How do you cover a surface rich in tryptophan and tyrosine, with charged side chains scattered among the rings? The aromatic faces offer area to bury, but polar groups buried with them need partners to replace water. That is the problem for this nanobody against a PH domain-containing protein from Pneumocystis. All structures and outcomes here are computed, with no affinity measurements behind them.

Target sequence: MKQTTLYDLNLRVLRMHYPSAISIIASSPYVVLYSFSESKKTWTKEHCEGTLFIFSTNKGYSYTILNRVSLESFSANLVCPDDLEYSDPYIIHKINNSIDKPIYLKKKTYVLDEIYGLWIWEAFDRQKISSVMINCAKRNVNT

Starting nanobody: EVQLVESGGGVVQPGGSLRLSCVASRIIVSDFPMAWYRQTPGNQRDWLATIAPFGDTRYADSVKGRFTVSRDNAKNTVYLQMNSLRPEDTALYYCRDEFRGYWGQGTLVTVSS

Here is the predicted structure of the unmutated complex.
């Protein structure tokens, strides 16, 4: 009897949400999404938390937070390394939807310029995940 | 602009218990990771415990099984329940907003016979 690996199971789950996913590059089990309001100068917790997957497609690299508190998940493309910054204990991702390739945002509110913060529960994952995201974004720029 | 005020410190004998409180203003404690740290003179602040927005908790090995972090969202307050206290637990105890990096001023705990 063939045993299904944890990787294979995770990829099946990911592909149910994102059929274009080819492979999982990295993951972290618990990530919380925040957004920054420049007008209010405040961070707001989004209703999105769960397993982070960084994954490849035939168009490049993306990440998602598969939301464990609702059916609405968050995803973004990794297209520009300068959009990403590790600021311990979180990763900042500035998304410019009007200038770069479209980013799939499964959110209740869509804006053209968004600043997101990803808080990663597993402290050991923080630098690894940020480095993987930046490297994935670099590969997109070099193609 | 975020303010964190610790209280509940004091003097206790070895084996005793204390409950620390951290009352927050201008931040919703249930939305952000909140943590407790402690510091002795001349040393770095040592992480003790974190409570995540989703309610899961994590502890440093030195305090596992003795300390419990919790919160009361209606009072916007984070707690540290400290049991089986030892002399080496003597320190200034801080509450921290782990996302924005804000610290409270601390509350002193002294464990001595």
């Amino acid at each position: 009897m063939k045993q299904t690996t944890l990787y294979d199971l995770n990829l099946r789950v990911l592909r149910m949400h994102y059929p274009s996913a080819i492979s999982i590059i990295a993951s972290s089990p618990y990530v919380v999404l925040y957004s920054f309001s420049e007008s209010k100068k405040t961070w707001t917790k989004e209703h999105c938390e769960g397993t982070l997957f960084i994954f490849s497609t035939n168009k490049g690299y993306s990440y998602t937070i598969l939301n464990r508190v609702s059916l609405e998940s968050f995803s973004a493309n990794l297209v520009c390394p300068d959009d990403l910054e590790y600021s311990d204990p979180y990763i900042i991702h500035k998304i410019n939807n009007s200038i770069d390739k479209p980013i799939y945002l499964k959110k209740k509110t869509y804006v053209l310029d968004e600043i997101y913060g990803l808080w990663i529960w597993e402290a050991f994952d923080r630098q690894k995940i940020s480095s993987v995201m930046i490297n994935c974004a670099k590969r997109n720029v070099n193609t | 602009e975020v303010q964190l005020v610790e209280s509940g410190g004091g003097v206790v004998q070895p084996g005793g218990s204390l409950r620390l409180s951290c009352v927050a203003s201008r931040i919703i404690v249930s939305d952000f990771p909140m943590a407790w740290y402690r510091q002795t003179p001349g040393n770095q602040r040592d992480w003790l415990a974190t409570i995540a927005p989703f309610g899961d908790t994590r502890y440093a090995d030195s305090v596992k099984g003795r300390f419990t972090v919790s919160r009361d969202n209606a009072k916007n307050t984070v707690y540290l329940q400290m049991n089986s206290l030892r002399p080496e637990d003597t320190a200034l105890y801080y509450c921290r907003d782990e996302f924005r990096g804000y610290w409270g001023q601390g509350t002193l705990v002294t464990v001595s016979s």

Numbering runs sequentially along each chain and follows no antibody scheme. Initially, the binder's Asp31, Phe32 and Pro33 in CDR1 meet target Tyr34, Trp43, Lys45 and Trp119. CDR2 gathers around target Trp121, while Phe99 in CDR3 lies against target Tyr34, Trp43, Tyr90 and Trp119. Each design modifies the current lead and is compared with it.

D31L is predicted to be severely damaging. Binder Asp31 rests against target Lys45 and hydrogen-bonds to Tyr34 through a backbone interaction. Leucine removes a negative charge beside that lysine, a plausible cost, although the variant has no reliable pose in which to check this.

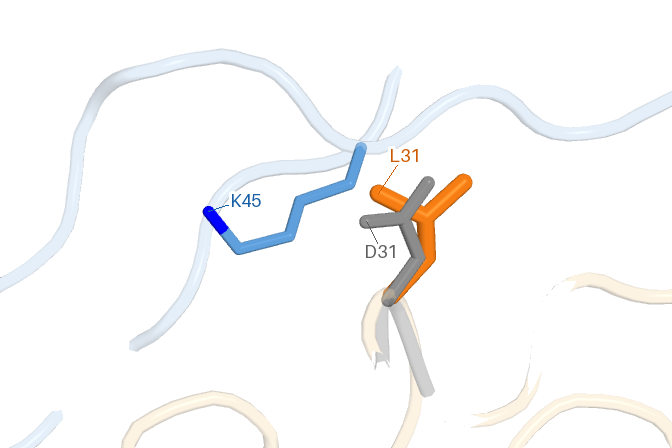
D31L overlaid on the earlier pose near target Lys45, with the old side chain gray, the new one orange and target residues blue. These views use one predicted model apiece and draw its polar contacts as dashes; the text goes by what most predictions agree on, which may be fewer bonds.

P53T with E98R is far inferior by the score. Binder Pro53 in CDR2 leans on target Lys45, and Glu98 in CDR3 only grazes Pro89 and Trp119. One change loosens the backbone and the other reverses a charge; with the docking uncertain, either could be responsible.

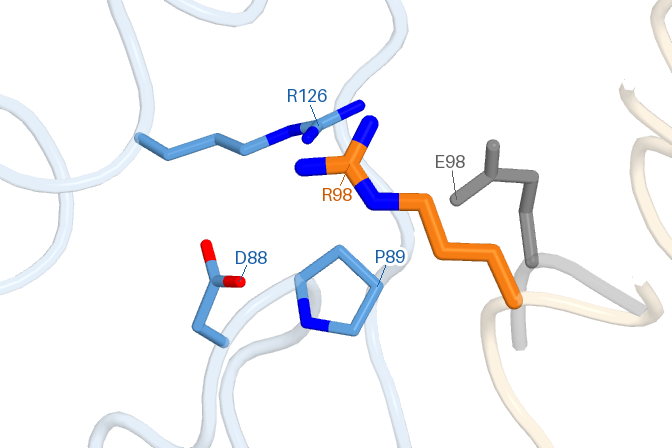
E98R overlaid on the earlier pose, with target Asp88, Pro89 and Arg126.

F54G is predicted to be advantageous and becomes the current lead. The CDR2 phenylalanine contacted target Tyr30, Glu49, Arg68 and Trp121. Glycine gives up that packing but makes a backbone hydrogen bond to Tyr30, and binder Pro53 now reaches target Val32. Removing the ring may let the loop settle closer.

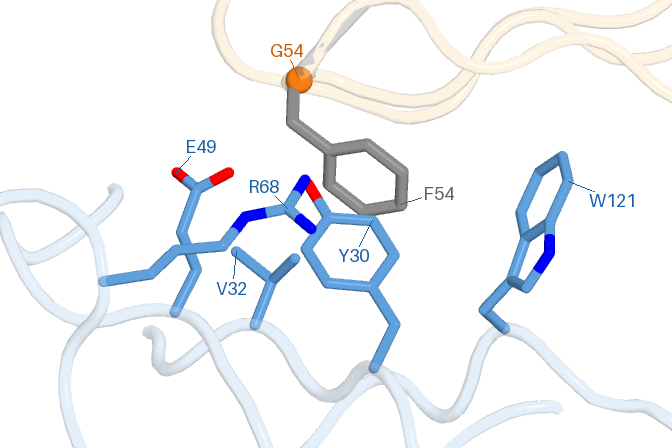
F54G among target Tyr30, Val32, Glu49, Arg68 and Trp121.

Combining R58L and F99K is predicted to be very damaging. Binder Arg58 in CDR2 lies on target Trp121, hydrogen-bonds to its backbone and forms a salt bridge with Glu122. Leucine can make neither polar interaction, while Lys99 would bring a charge into the aromatic cluster. No dependable pose emerges, and the costs cannot be separated.

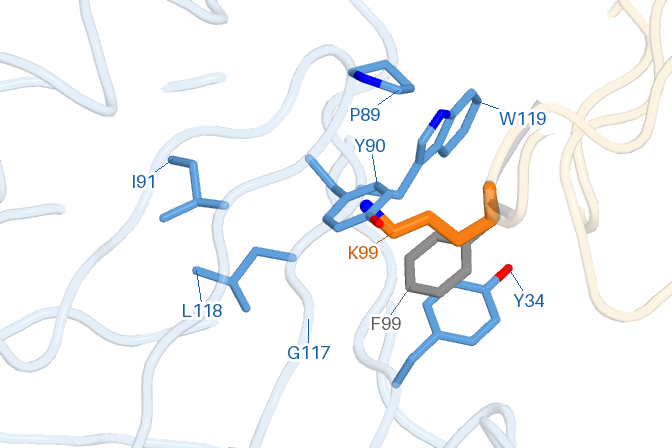
F99K overlaid on the earlier pose, with target residues including Tyr34, Tyr90 and Trp119.

P53K plus F99A also scores as far inferior. The binder loses both the proline against target Val32 and Lys45 and the ring among the target's aromatics. Placement is uncertain, but alanine could leave a cavity, and Lys53 might repel Lys45.

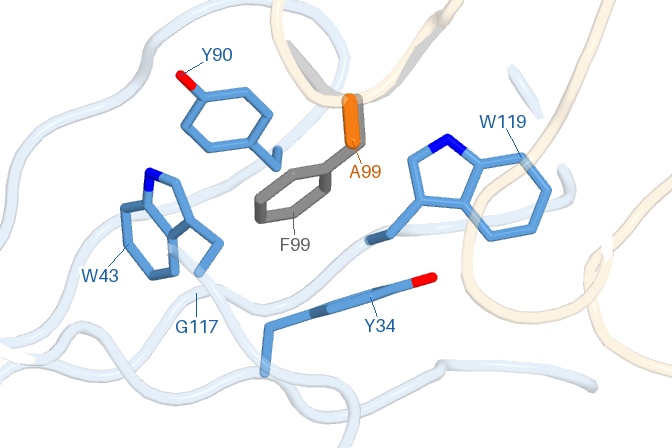
F99A overlaid on the earlier pose, with target Tyr34, Trp43, Tyr90 and Trp119.

For G54D with F99R, the prediction is heavy damage. Aspartate adds charge where binder Gly54 approaches target Tyr30, and arginine replaces the nonpolar ring at 99. Both charges might be costly to bury, though the model cannot place the binder with confidence.

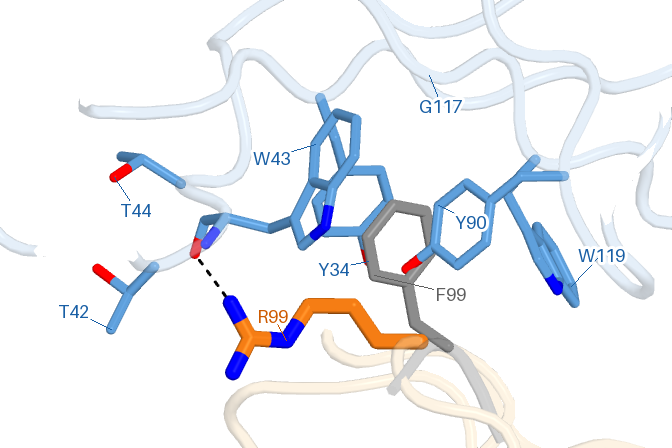
F99R with target residues including Tyr34, Trp43, Tyr90 and Trp119.

E98Y and F99M together are much inferior by the score. Binder position 98 stays peripheral, brushing target Tyr90 instead of Pro89. Met99 still meets Tyr34, Trp43 and Tyr90 but loses Trp119. A flexible chain may fill this space less well than a flat ring, although Tyr98 could share the blame.

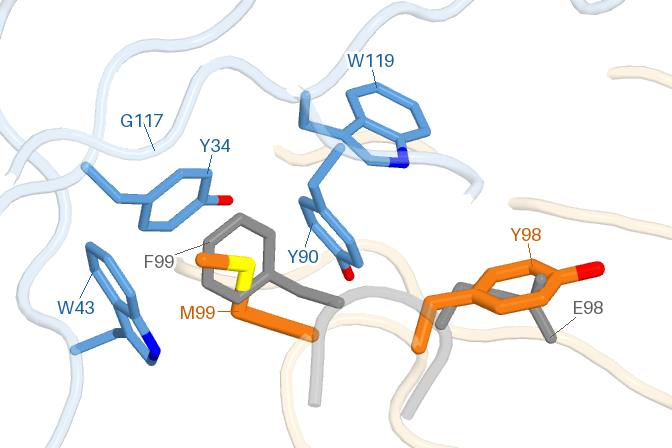
F99M and E98Y with target Tyr34, Trp43, Tyr90 and Trp119.

D31L, now paired with R100D, is predicted to be strongly damaging. Binder Leu31 keeps the backbone bond to target Tyr34 and the contact with Lys45. In CDR3, Arg100 lay against target Trp43, whereas Asp100 merely skims Trp43 and Tyr90. A long cation generally suits an indole face better than a short anion, but D31L is already costly alone.

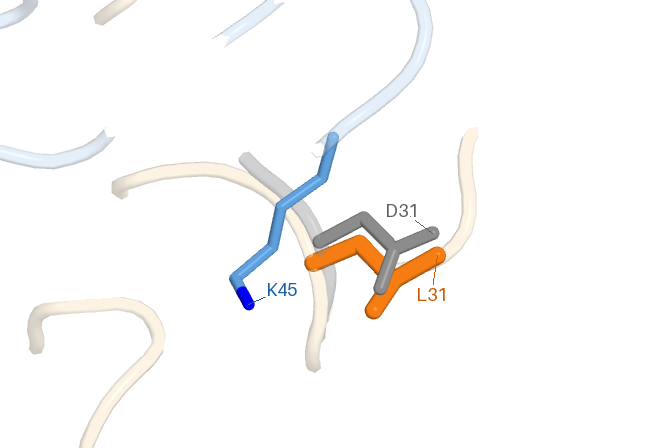
D31L beside target Lys45.

D31I by itself is far inferior by the score. Binder Ile31 preserves the interactions with target Tyr34 and Lys45, and binder Thr50 even gains contact with Trp119. The contacts therefore do not explain the drop. As with leucine, lost electrostatic attraction to Lys45 is a reasonable guess.

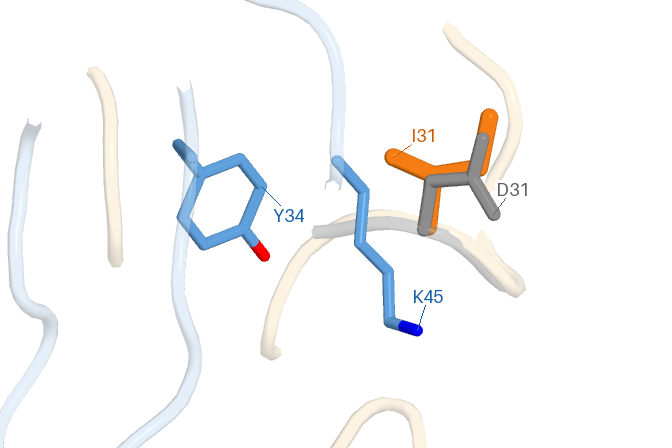
D31I with target Tyr34 and Lys45.

A52G with G54F is predicted to be highly damaging. Binder Ala52 in CDR2 nestles against target Tyr30, Trp119 and Trp121. This design deletes its methyl group and restores the bulky ring at 54, and no trustworthy pose results. Since Phe54 docked in the starting design, the methyl may matter, but it is not tested alone.

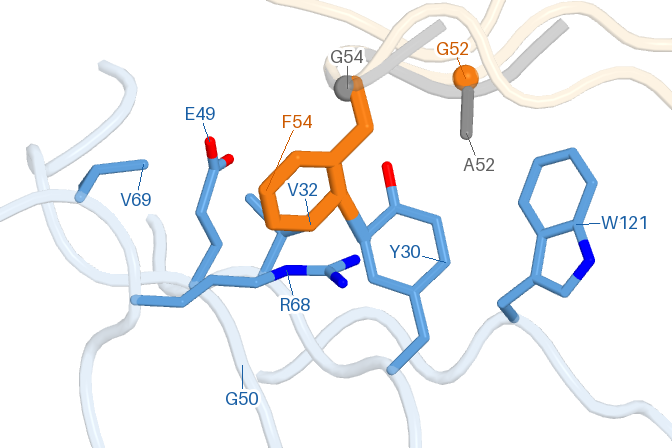
G54F and A52G with target residues including Tyr30, Glu49, Arg68 and Trp121.

The score puts P53D with F99N far below the current lead. Small polar groups replace the binder's proline against target Val32 and Lys45 and its phenylalanine in the aromatic cluster. Lost nonpolar packing is a likely cause, but the binding geometry is unresolved.

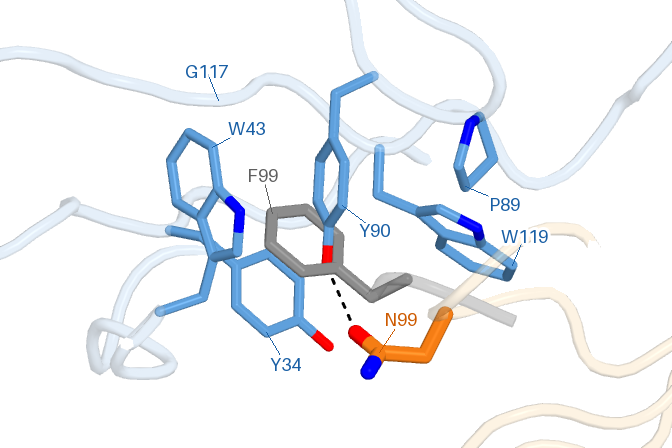
F99N with target residues including Tyr34, Trp43, Tyr90 and Trp119.

R58K with R100K is superior by the score, and both changes carry forward. Binder Lys58 still lies on target Trp121 and bonds to its backbone, but the Glu122 salt bridge disappears. Lys100 stays against target Trp43. Both positions keep a long, positive side chain beside a tryptophan, and the salt bridge appears dispensable. The contacts do not reveal the source of the gain.

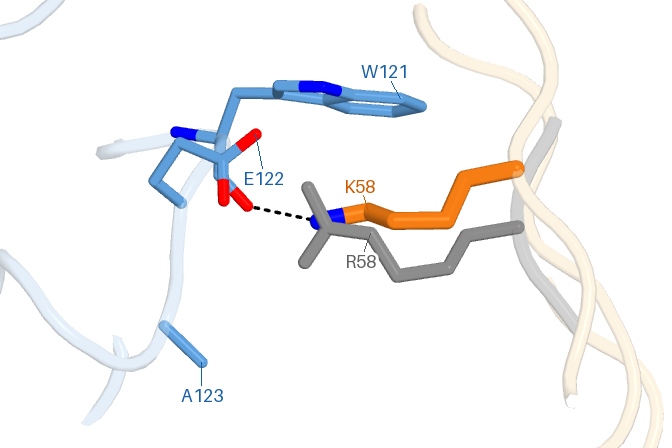
R58K with target Trp121, Glu122 and Ala123.

F32W plus G54A is predicted to be tolerated, scoring about level, so the current lead stays. Binder Trp32 retains target Tyr34 and Trp43 and adds Thr44. Ala54 keeps the backbone bond to Tyr30, packs against that residue and adds a backbone bond to Glu49; binder Asp56 also reaches Tyr30. There seems to be room for both changes, yet the extra contacts bring no net benefit.

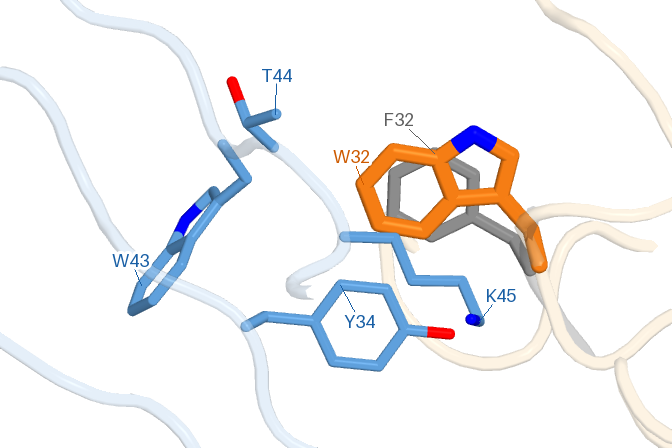
F32W with target Tyr34, Trp43, Thr44 and Lys45.

T50M with D56Y, both in CDR2, is predicted to be advantageous and gives a new lead. Binder Thr50 hardly reached target Trp121, whereas methionine packs against both Trp119 and Trp121. Tyr56 trades aspartate's salt bridge with target Arg68 for a hydrogen bond, keeps Trp121 and adds Tyr30. Fuller coverage of the rings probably helps, though the credit belongs to the pair.

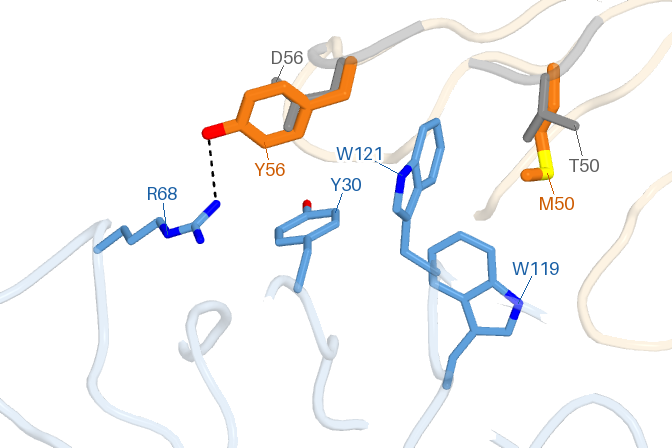
D56Y and T50M with target Tyr30, Arg68, Trp119 and Trp121.

F32T with Y56D is much inferior by the score. Binder Thr32 loses target Trp43 and scarcely reaches Tyr34, while Asp56 keeps Trp121 but loses Tyr30 and Arg68. Binder Ala52 also slips off Trp119. A new salt bridge from binder Lys58 to target Glu122 apparently cannot offset the thinner packing.

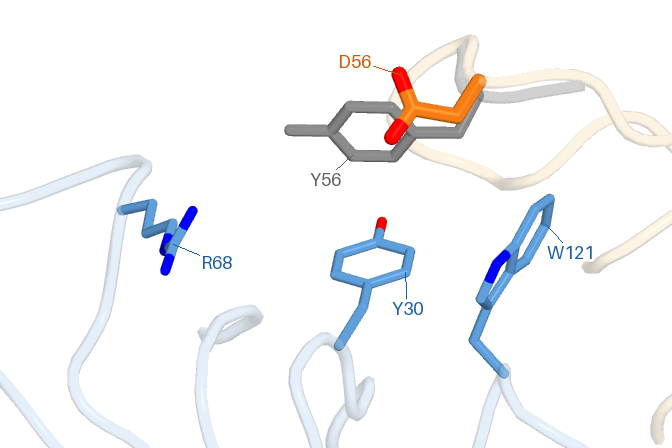
Y56D with target Tyr30, Arg68 and Trp121.

D31N with E98Y is predicted to be severely damaging. Binder Asn31 retains aspartate's contacts without its charge, and Tyr98 replaces light contact with target Pro89 and Trp119 with a backbone bond to Tyr90. Elsewhere, binder Phe32 loses target Trp43, Phe99 loses Tyr34 and Tyr90, and Lys58 comes near the like-charged Arg126. This suggests a shifted interface, which either change might cause.

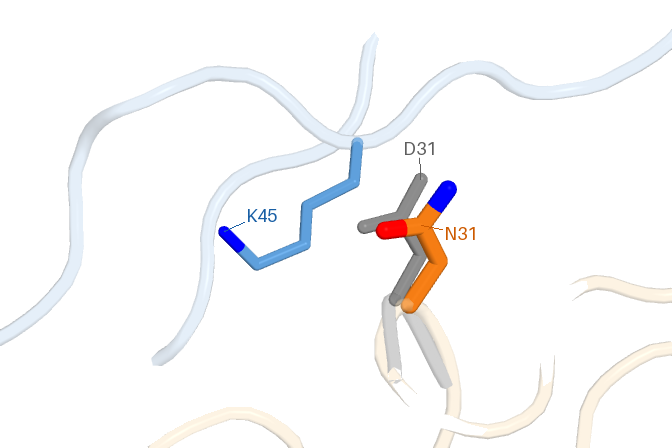
D31N beside target Lys45.

The best design overall carries T50M, F54G, D56Y, R58K and R100K. It is far superior to the start by the score, with a confidently predicted interface.

Final nanobody: EVQLVESGGGVVQPGGSLRLSCVASRIIVSDFPMAWYRQTPGNQRDWLAMIAPGGYTKYADSVKGRFTVSRDNAKNTVYLQMNSLRPEDTALYYCRDEFKGYWGQGTLVTVSS

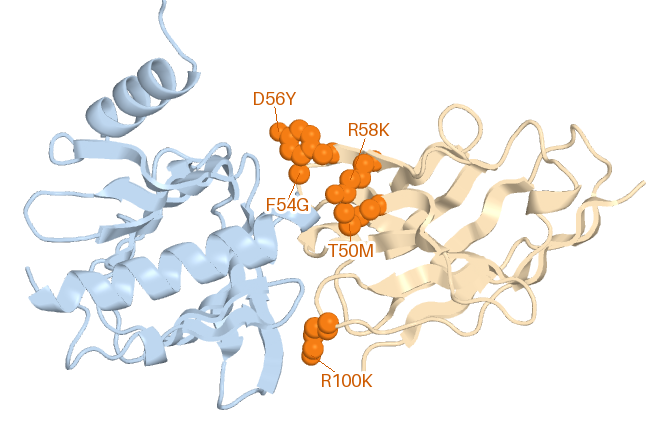
The final complex, with the target pale blue, the binder pale orange and side chains that differ from the start as orange spheres.

For this target, the predictions favor covering the exposed rings. On the binder, that means Phe99 in the target's Tyr34, Trp43, Tyr90 and Trp119 cluster, an aromatic at 32, and Pro33, Met50 and Ala52 around Trp119 and Trp121. They also favor Pro53 against target Val32 and Lys45, a small residue at 54, Tyr56 reaching Tyr30 and Arg68, and lysines at 58 and 100 beside the tryptophans.

Keep Asp31 near target Lys45, and avoid hydrophobic replacements there, which score poorly even alone. Be wary of replacing Pro53, Glu98 or Phe99, although that evidence comes entirely from paired changes. Nor should you chase contacts for their own sake: the predicted improvements here include giving up a phenylalanine's packing and salt bridges to target Arg68 and Glu122.